Substitutions in a nanobody against an Aha1-like domain

The target is the Activator of Hsp90 ATPase homologue 1/2-like C-terminal domain-containing protein from Chloroflexota.

Target sequence: MADVEKSRTIRAPIAAVWAALTDVDGIEGWMGVGQVQELDLTIGGRIAFFGDSTTGAFTVIDRPRRLAYTWRQAEWPAGWADSRVEWELSPAAEGTTVRLCHSHFPNEAERVSHDEGWDTYFLDPLQSRLESAD

Starting nanobody, numbered sequentially along the chain: QVQLQESGGGLVQAGGSLRLSCAASGINLKRALAAWYRQTPGKQRERIAIIYPFGSTSYVDSVKGRFTISRDDAKNTMYLQMNSLIPEDTAVYYCNLLLPGNGENEDFWGRGTQVTVSS

The two are predicted to dock like this:
Amino acid sequence: MADVEKSRTIRAPIAAVWAALTDVDGIEGWMGVGQVQELDLTIGGRIAFFGDSTTGAFTVIDRPRRLAYTWRQAEWPAGWADSRVEWELSPAAEGTTVRLCHSHFPNEAERVSHDEGWDTYFLDPLQSRLESAD
Amino acid sequence: QVQLQESGGGLVQAGGSLRLSCAASGINLKRALAAWYRQTPGKQRERIAIIYPFGSTSYVDSVKGRFTISRDDAKNTMYLQMNSLIPEDTAVYYCNLLLPGNGENEDFWGRGTQVTVSS
């Protein structure tokens, strides 16, 4: 089963992109007010989005370049292992290259749903928010 | 212009089923948090079902196991399948879309459709 991999060059400084992924107000500026239930930015700290329907724990916090956390949906049976989300940010001539990798899906249906959902719910609104600040 | 049009309401006997539809125009339903609310006279609207990003669904206890929210992206339409209806389900049902914006959310509401469950 293939991983989901996404890449965007966003016309914003790397520090602004980092803040939009790690600060509650920064995240809610594009994800939607009230959509972050918990964000404890420490290794092992809990994250919860979208009414606790999506939860995880931070595994890498290497500001401003790398951020990773585990990821599960509320309906996933307790016996299913968590999936893994990894972000990599790098400077680019026109802003910041943002790479996303989501791996260890429990099945193909979840991978397909998340492949589309990363664009719809994360990358499109994130890019729109950061680029509208010009 | 964003418009939400509910349909499928009506009178049904207890134990029966109805399927509500919410057709959206002017907005891509997939990009929003999609929910059904209901309201009885004199009470506040209650969210009874929601589809979250990545496909997770949630229901209030009073409808869990009886109602199913779903979405057909090709038709830009959301549904509420209501089974095993009881008189307490009598209400006006509203579809709701919450679209995250730059720094604030936008709420969109349908006009509502009446569901009446007779004993």

All structures and binding changes here are computed predictions, not experimental observations.

Trial 1. With R31->K in CDR1 and P100->I in CDR3, the nanobody ranks better than the starting design. Binder R31 forms a salt bridge with target D124, whereas lysine only grazes T120. Isoleucine shifts position 100 from target M31 and G32 to Q35 and F50. Hydrophobic packing may outweigh the lost charge pair, although neither substitution is tested alone. Both enter the baseline.

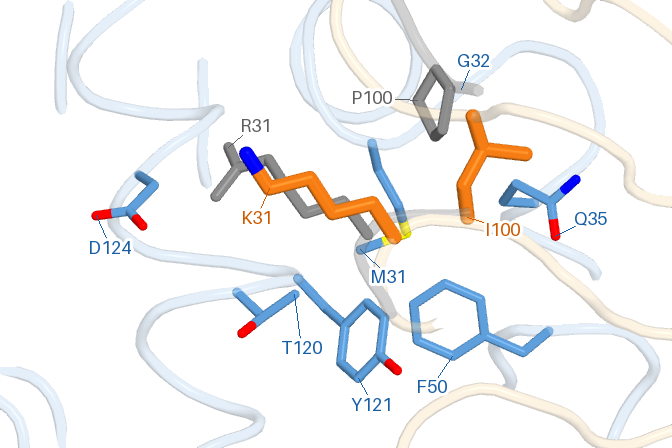
P100->I and R31->K near target Q35, F50, T120 and D124, with old side chains gray, new ones orange and target residues blue. In every panel, a dashed line is a polar contact in that particular model; some don't hold up in repeat predictions, and the text doesn't count them.

Trial 2. The substitutions P53->Q, F54->M and G101->N are expected to reduce affinity greatly. In the baseline, CDR2 residue P53 rests on target F50 and Y121, while F54 sits among F50, W71, H114, G117, W118, Y121 and F122. Two rings suited to this aromatic site give way to flexible chains, and no reliable binding pose emerges. The baseline stays.

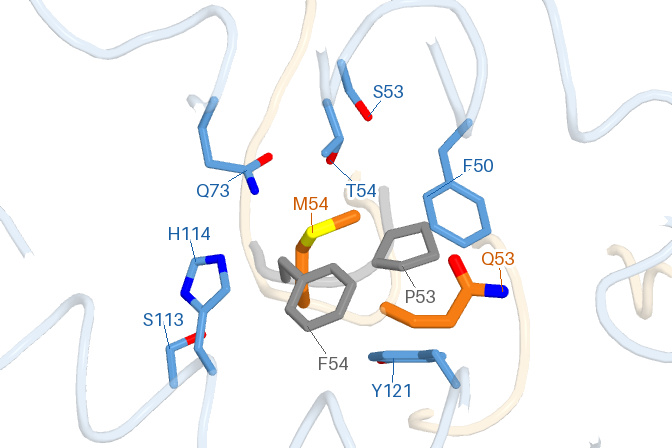
F54->M and P53->Q, overlaid on the baseline pose, near target F50, H114 and Y121.

Trial 3. Predicted affinity is far lower with K31->M, Y52->L and F54->L, so they are discarded. Binder Y52, in CDR2, normally lies against target F50, G51 and S53. Leucine is hydrophobic but lacks a flat aromatic face, which may matter at both 52 and 54. The variant's placement is too uncertain to show new contacts.

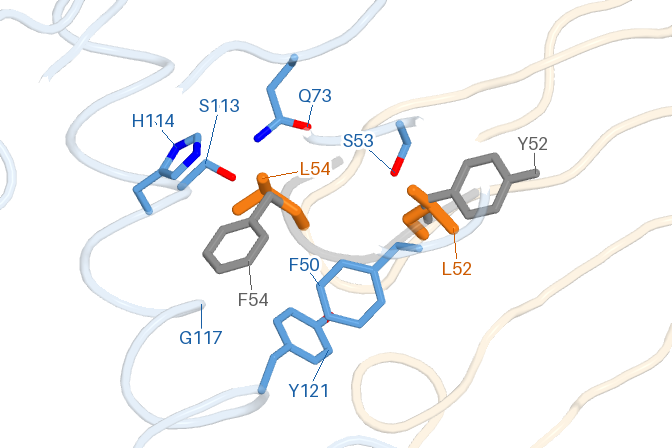
F54->L and Y52->L, overlaid on the baseline pose, near target F50, S53 and Y121.

Trial 4. Combining Y52->H, P53->F and I100->D ranks far worse and leaves the baseline unchanged. All three original residues touch target F50, and the variant has no dependable pose. Phenylalanine may crowd the space that proline fills, and aspartate brings charge to a largely nonpolar contact.

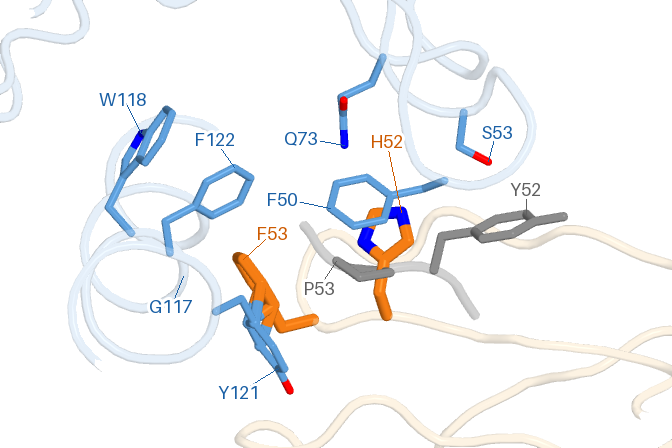
P53->F and Y52->H near target F50, S53 and Y121.

Trial 5. Y52->F, P53->V and G103->N give a much lower predicted affinity and are dropped. The binder loses a hydroxyl, proline's backbone constraint, and the CDR3 glycine whose backbone hydrogen-bonds to target G29. Even these modest changes leave the complex poorly defined, so the cause is unresolved.

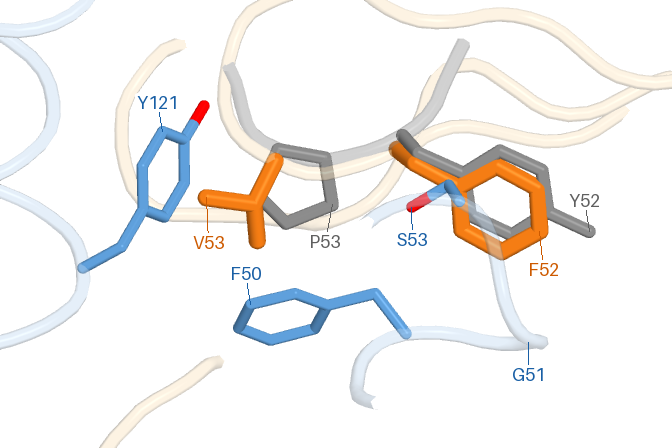
Y52->F and P53->V near target F50, G51, S53 and Y121.

Trial 6. The variant carrying F54->L, S56->D and N102->L ranks far worse and is set aside. In the baseline, binder S56 hydrogen-bonds to target Q73, and binder N102 pairs backbones with target W30. No credible pose is found. Besides the loss of the ring at 54, aspartate could be repelled by nearby target E75.

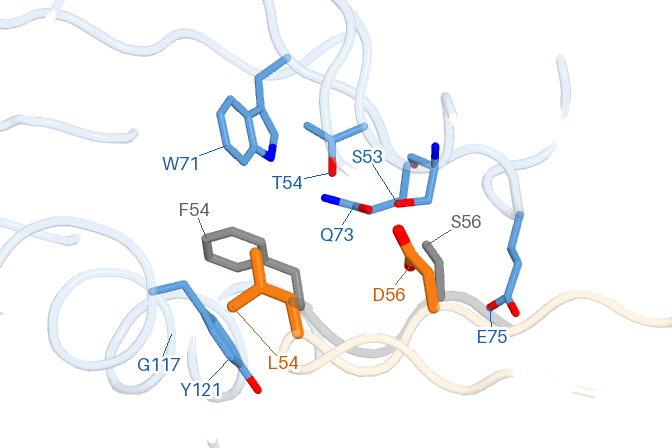
F54->L and S56->D, overlaid on the baseline pose, near target W71, Q73 and E75.

Trial 7. T57->Y, G103->N and N105->M are expected to reduce affinity, and the baseline stands. Tyrosine keeps CDR2 position 57's backbone hydrogen bond to target E75 but loses threonine's additional one. In CDR3, N103 lies against target R129 instead of bonding to G29, and M105 touches G32 instead of bonding to the V33 backbone. Hydrogen bonds gained by binder S56 and G101 apparently do not compensate.

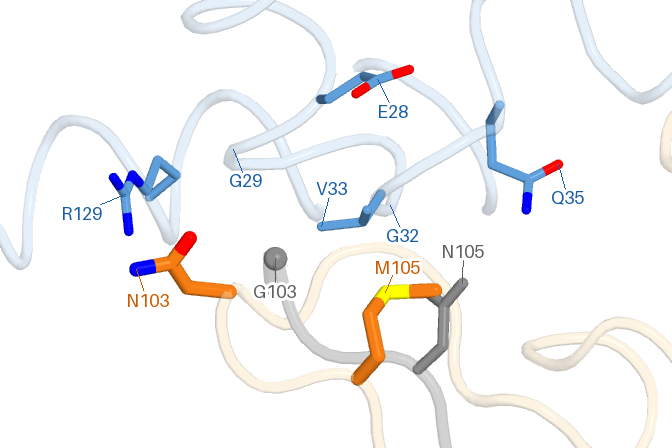
G103->N and N105->M near target G29, G32, V33 and R129.

Trial 8. With K31->Y, F54->Q and N105->W, predicted affinity is much lower, and none is kept. Glutamine puts a polar amide into the target's aromatic site, while tryptophan replaces the amide that bonds to target V33. Either could be costly, but there is no trustworthy pose to examine.

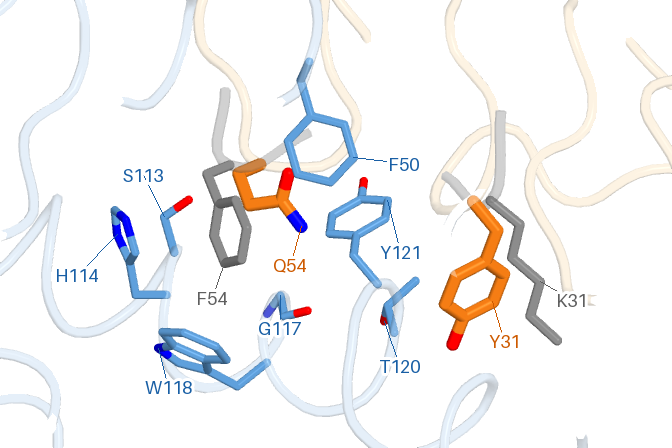
F54->Q and K31->Y, overlaid on the baseline pose, near target F50, W118, T120 and Y121.

Trial 9. T57->A, G101->S and G103->F together rank far worse, so the baseline holds. Alanine gives up the hydrogen bonds to target E75, and serine only brushes target P125. Binder F103 packs against target E28, G29 and R129 but loses the backbone bond to G29. As in trial 7, a side chain here seems to hinder the close approach that glycine allows.

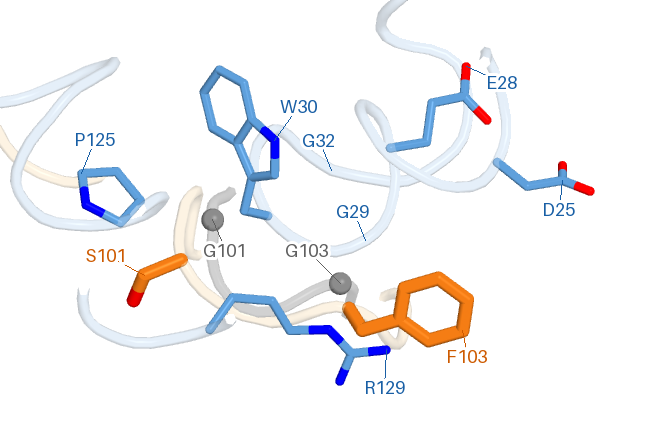
G103->F and G101->S near target E28, G29, P125 and R129.

Trial 10. G55->N, G101->A and N102->T are expected to enhance affinity, and all join the baseline. Binder N55 lightly touches target E75 and S113, and A101 reaches toward T120 and P125. Binder T102 loses the backbone bond to target W30, and S56 takes over from T57 in bonding to E75. These contacts do not explain the gain, although replacing two glycines might steady the loops.

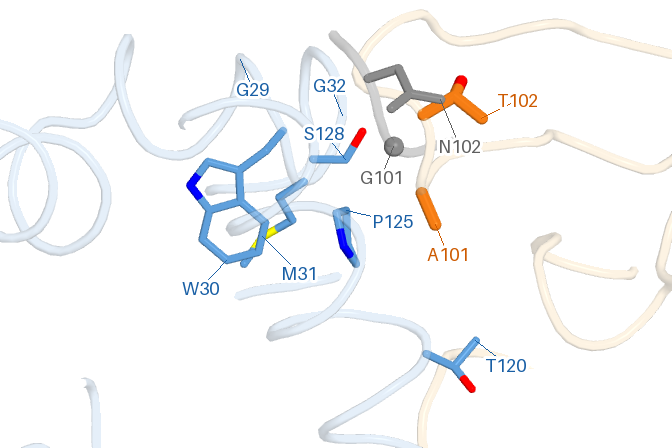
G101->A and N102->T near target W30, M31, T120 and P125.

Trial 11. Predicted affinity is far lower after Y52->H, S56->N and I100->G, which are not retained. Histidine keeps the contact with target S53 but loses F50 and G51, and asparagine bonds to Q73 instead of E75. Glycine has no side chain to lay against target Q35 and F50. The added packing of binder F54 on F50 and W118 appears too little to offset these losses.

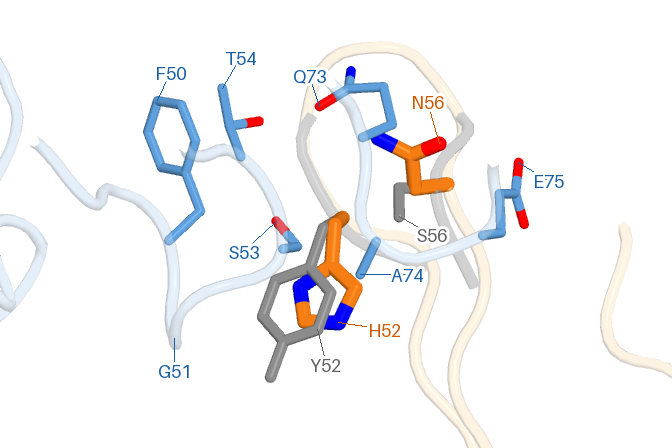
S56->N and Y52->H near target F50, S53, Q73 and E75.

Trial 12. The pair K30->E and P53->K ranks far worse, and the baseline is kept. Binder K30, in CDR1, forms a salt bridge with target E116, so glutamate would turn attraction into repulsion. Lysine at 53 brings charge against target F50 and Y121. Both explanations are inferences, as the variant cannot be placed reliably.

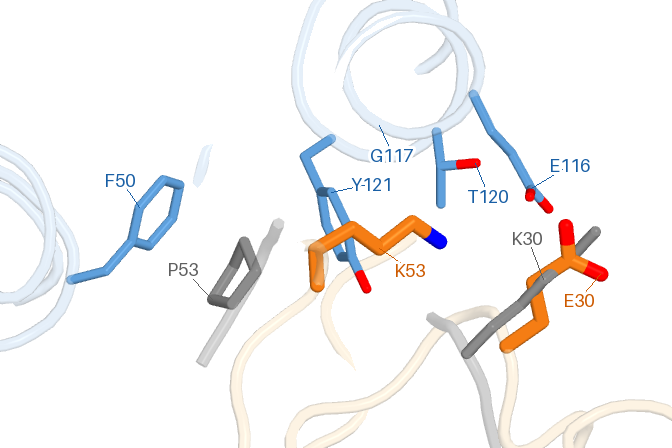
P53->K and K30->E, overlaid on the baseline pose, near target F50, E116 and Y121.

Trial 13. With T57->I and the CDR3 substitutions L99->A and D107->E, predicted affinity is higher, and this becomes the baseline. Position 57 still only skims target E75, and neither 99 nor 107 holds a stable contact before or after. The effect may be indirect: binder K31 now packs against target T120, I100 trades F50 for Y121, and T102 pairs backbones with W30, although N105 loses its bond to V33.

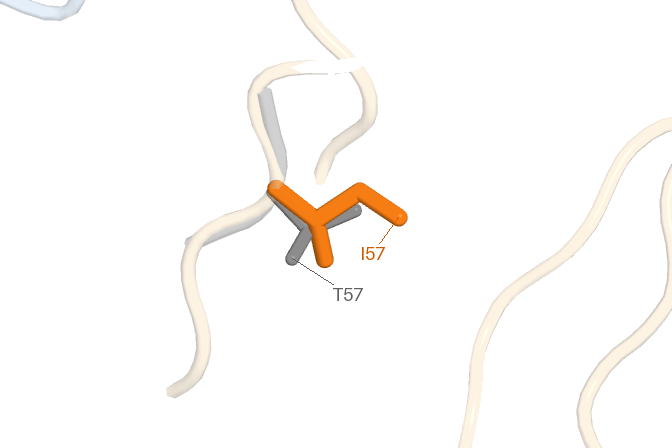
T57->I, with no target residue close enough to be drawn.

Trial 14. Y52->F, F54->L and G103->Y are expected to reduce affinity sharply and are left out. Binder F52 preserves tyrosine's packing, while L54 keeps most of phenylalanine's neighbors but loses target Y121. Binder Y103 rests on target G29 and R129 without the backbone bond to G29, and T102 loses its backbone bond to G32. The contacts point more to positions 54 and 103 than to 52.

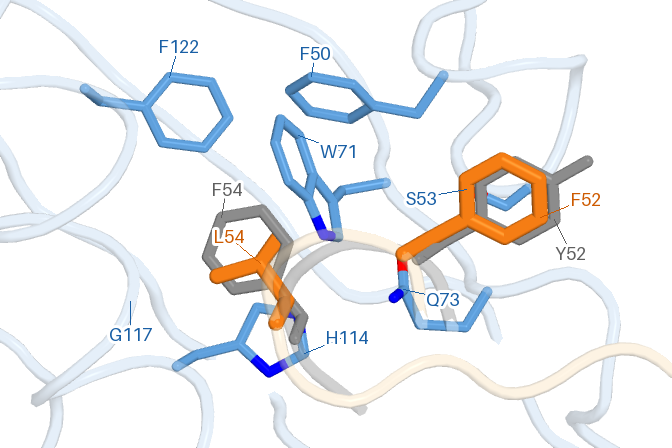
F54->L and Y52->F near target F50, W71, H114 and F122.

Trial 15. F54->S, S56->A and I57->Y rank far worse and are not adopted. Serine would leave the aromatic site largely empty, and alanine lacks the hydroxyl that binder S56 offers target E75. The prediction settles on no convincing pose.

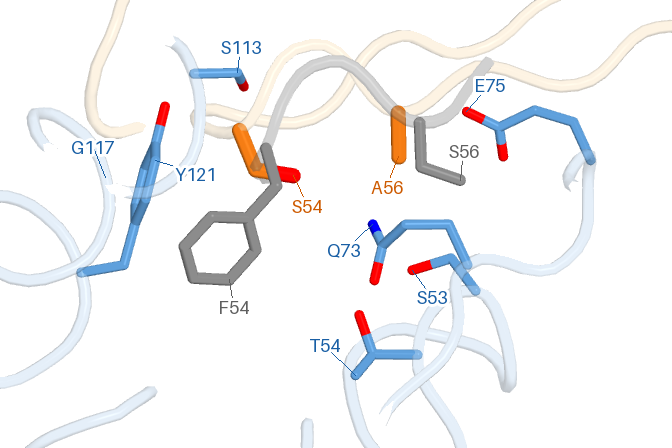
F54->S and S56->A, overlaid on the baseline pose, near target E75, S113, G117 and Y121.

The best design is the baseline from trial 13, carrying R31->K, G55->N, T57->I, L99->A, P100->I, G101->A, N102->T and D107->E. It ranks far better than the start, and its interface is predicted with confidence.

Final sequence: QVQLQESGGGLVQAGGSLRLSCAASGINLKKALAAWYRQTPGKQRERIAIIYPFNSISYVDSVKGRFTISRDDAKNTMYLQMNSLIPEDTAVYYCNLLAIATGENEEFWGRGTQVTVSS

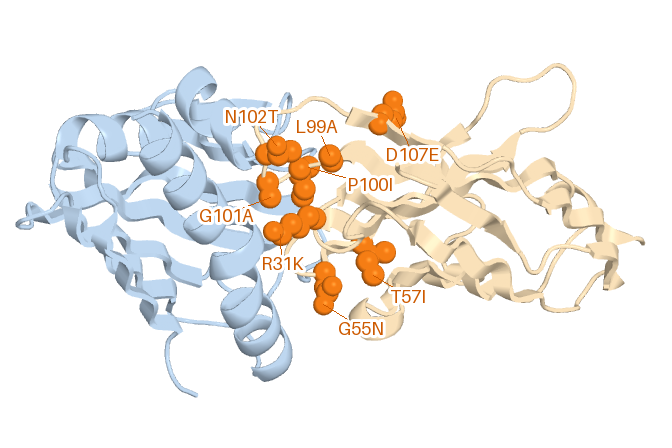
The final complex, with the target pale blue, the binder pale orange and side chains that differ from the start as orange spheres.

Against this target, the predictions favor a CDR2 made of rings: Y52 on target F50, G51 and S53, P53 between target F50 and Y121, and F54 among target W71, H114, G117, Y121 and F122. Every variant that alters one of these ranks far worse, though always alongside other substitutions. Around this core, they favor a positive residue at binder position 30 for target E116, a small hydrogen-bond donor at 56 for target E75, and a branched hydrophobic residue at 100 against target Q35 and Y121. In CDR3, compact A101, T102 and G103 let the binder's backbone pair with target residues G29 to G32. The predictions argue against shrinking the side chain at 54 or making it polar, adding one at 103, and placing negative charge at 30, 56 or 100.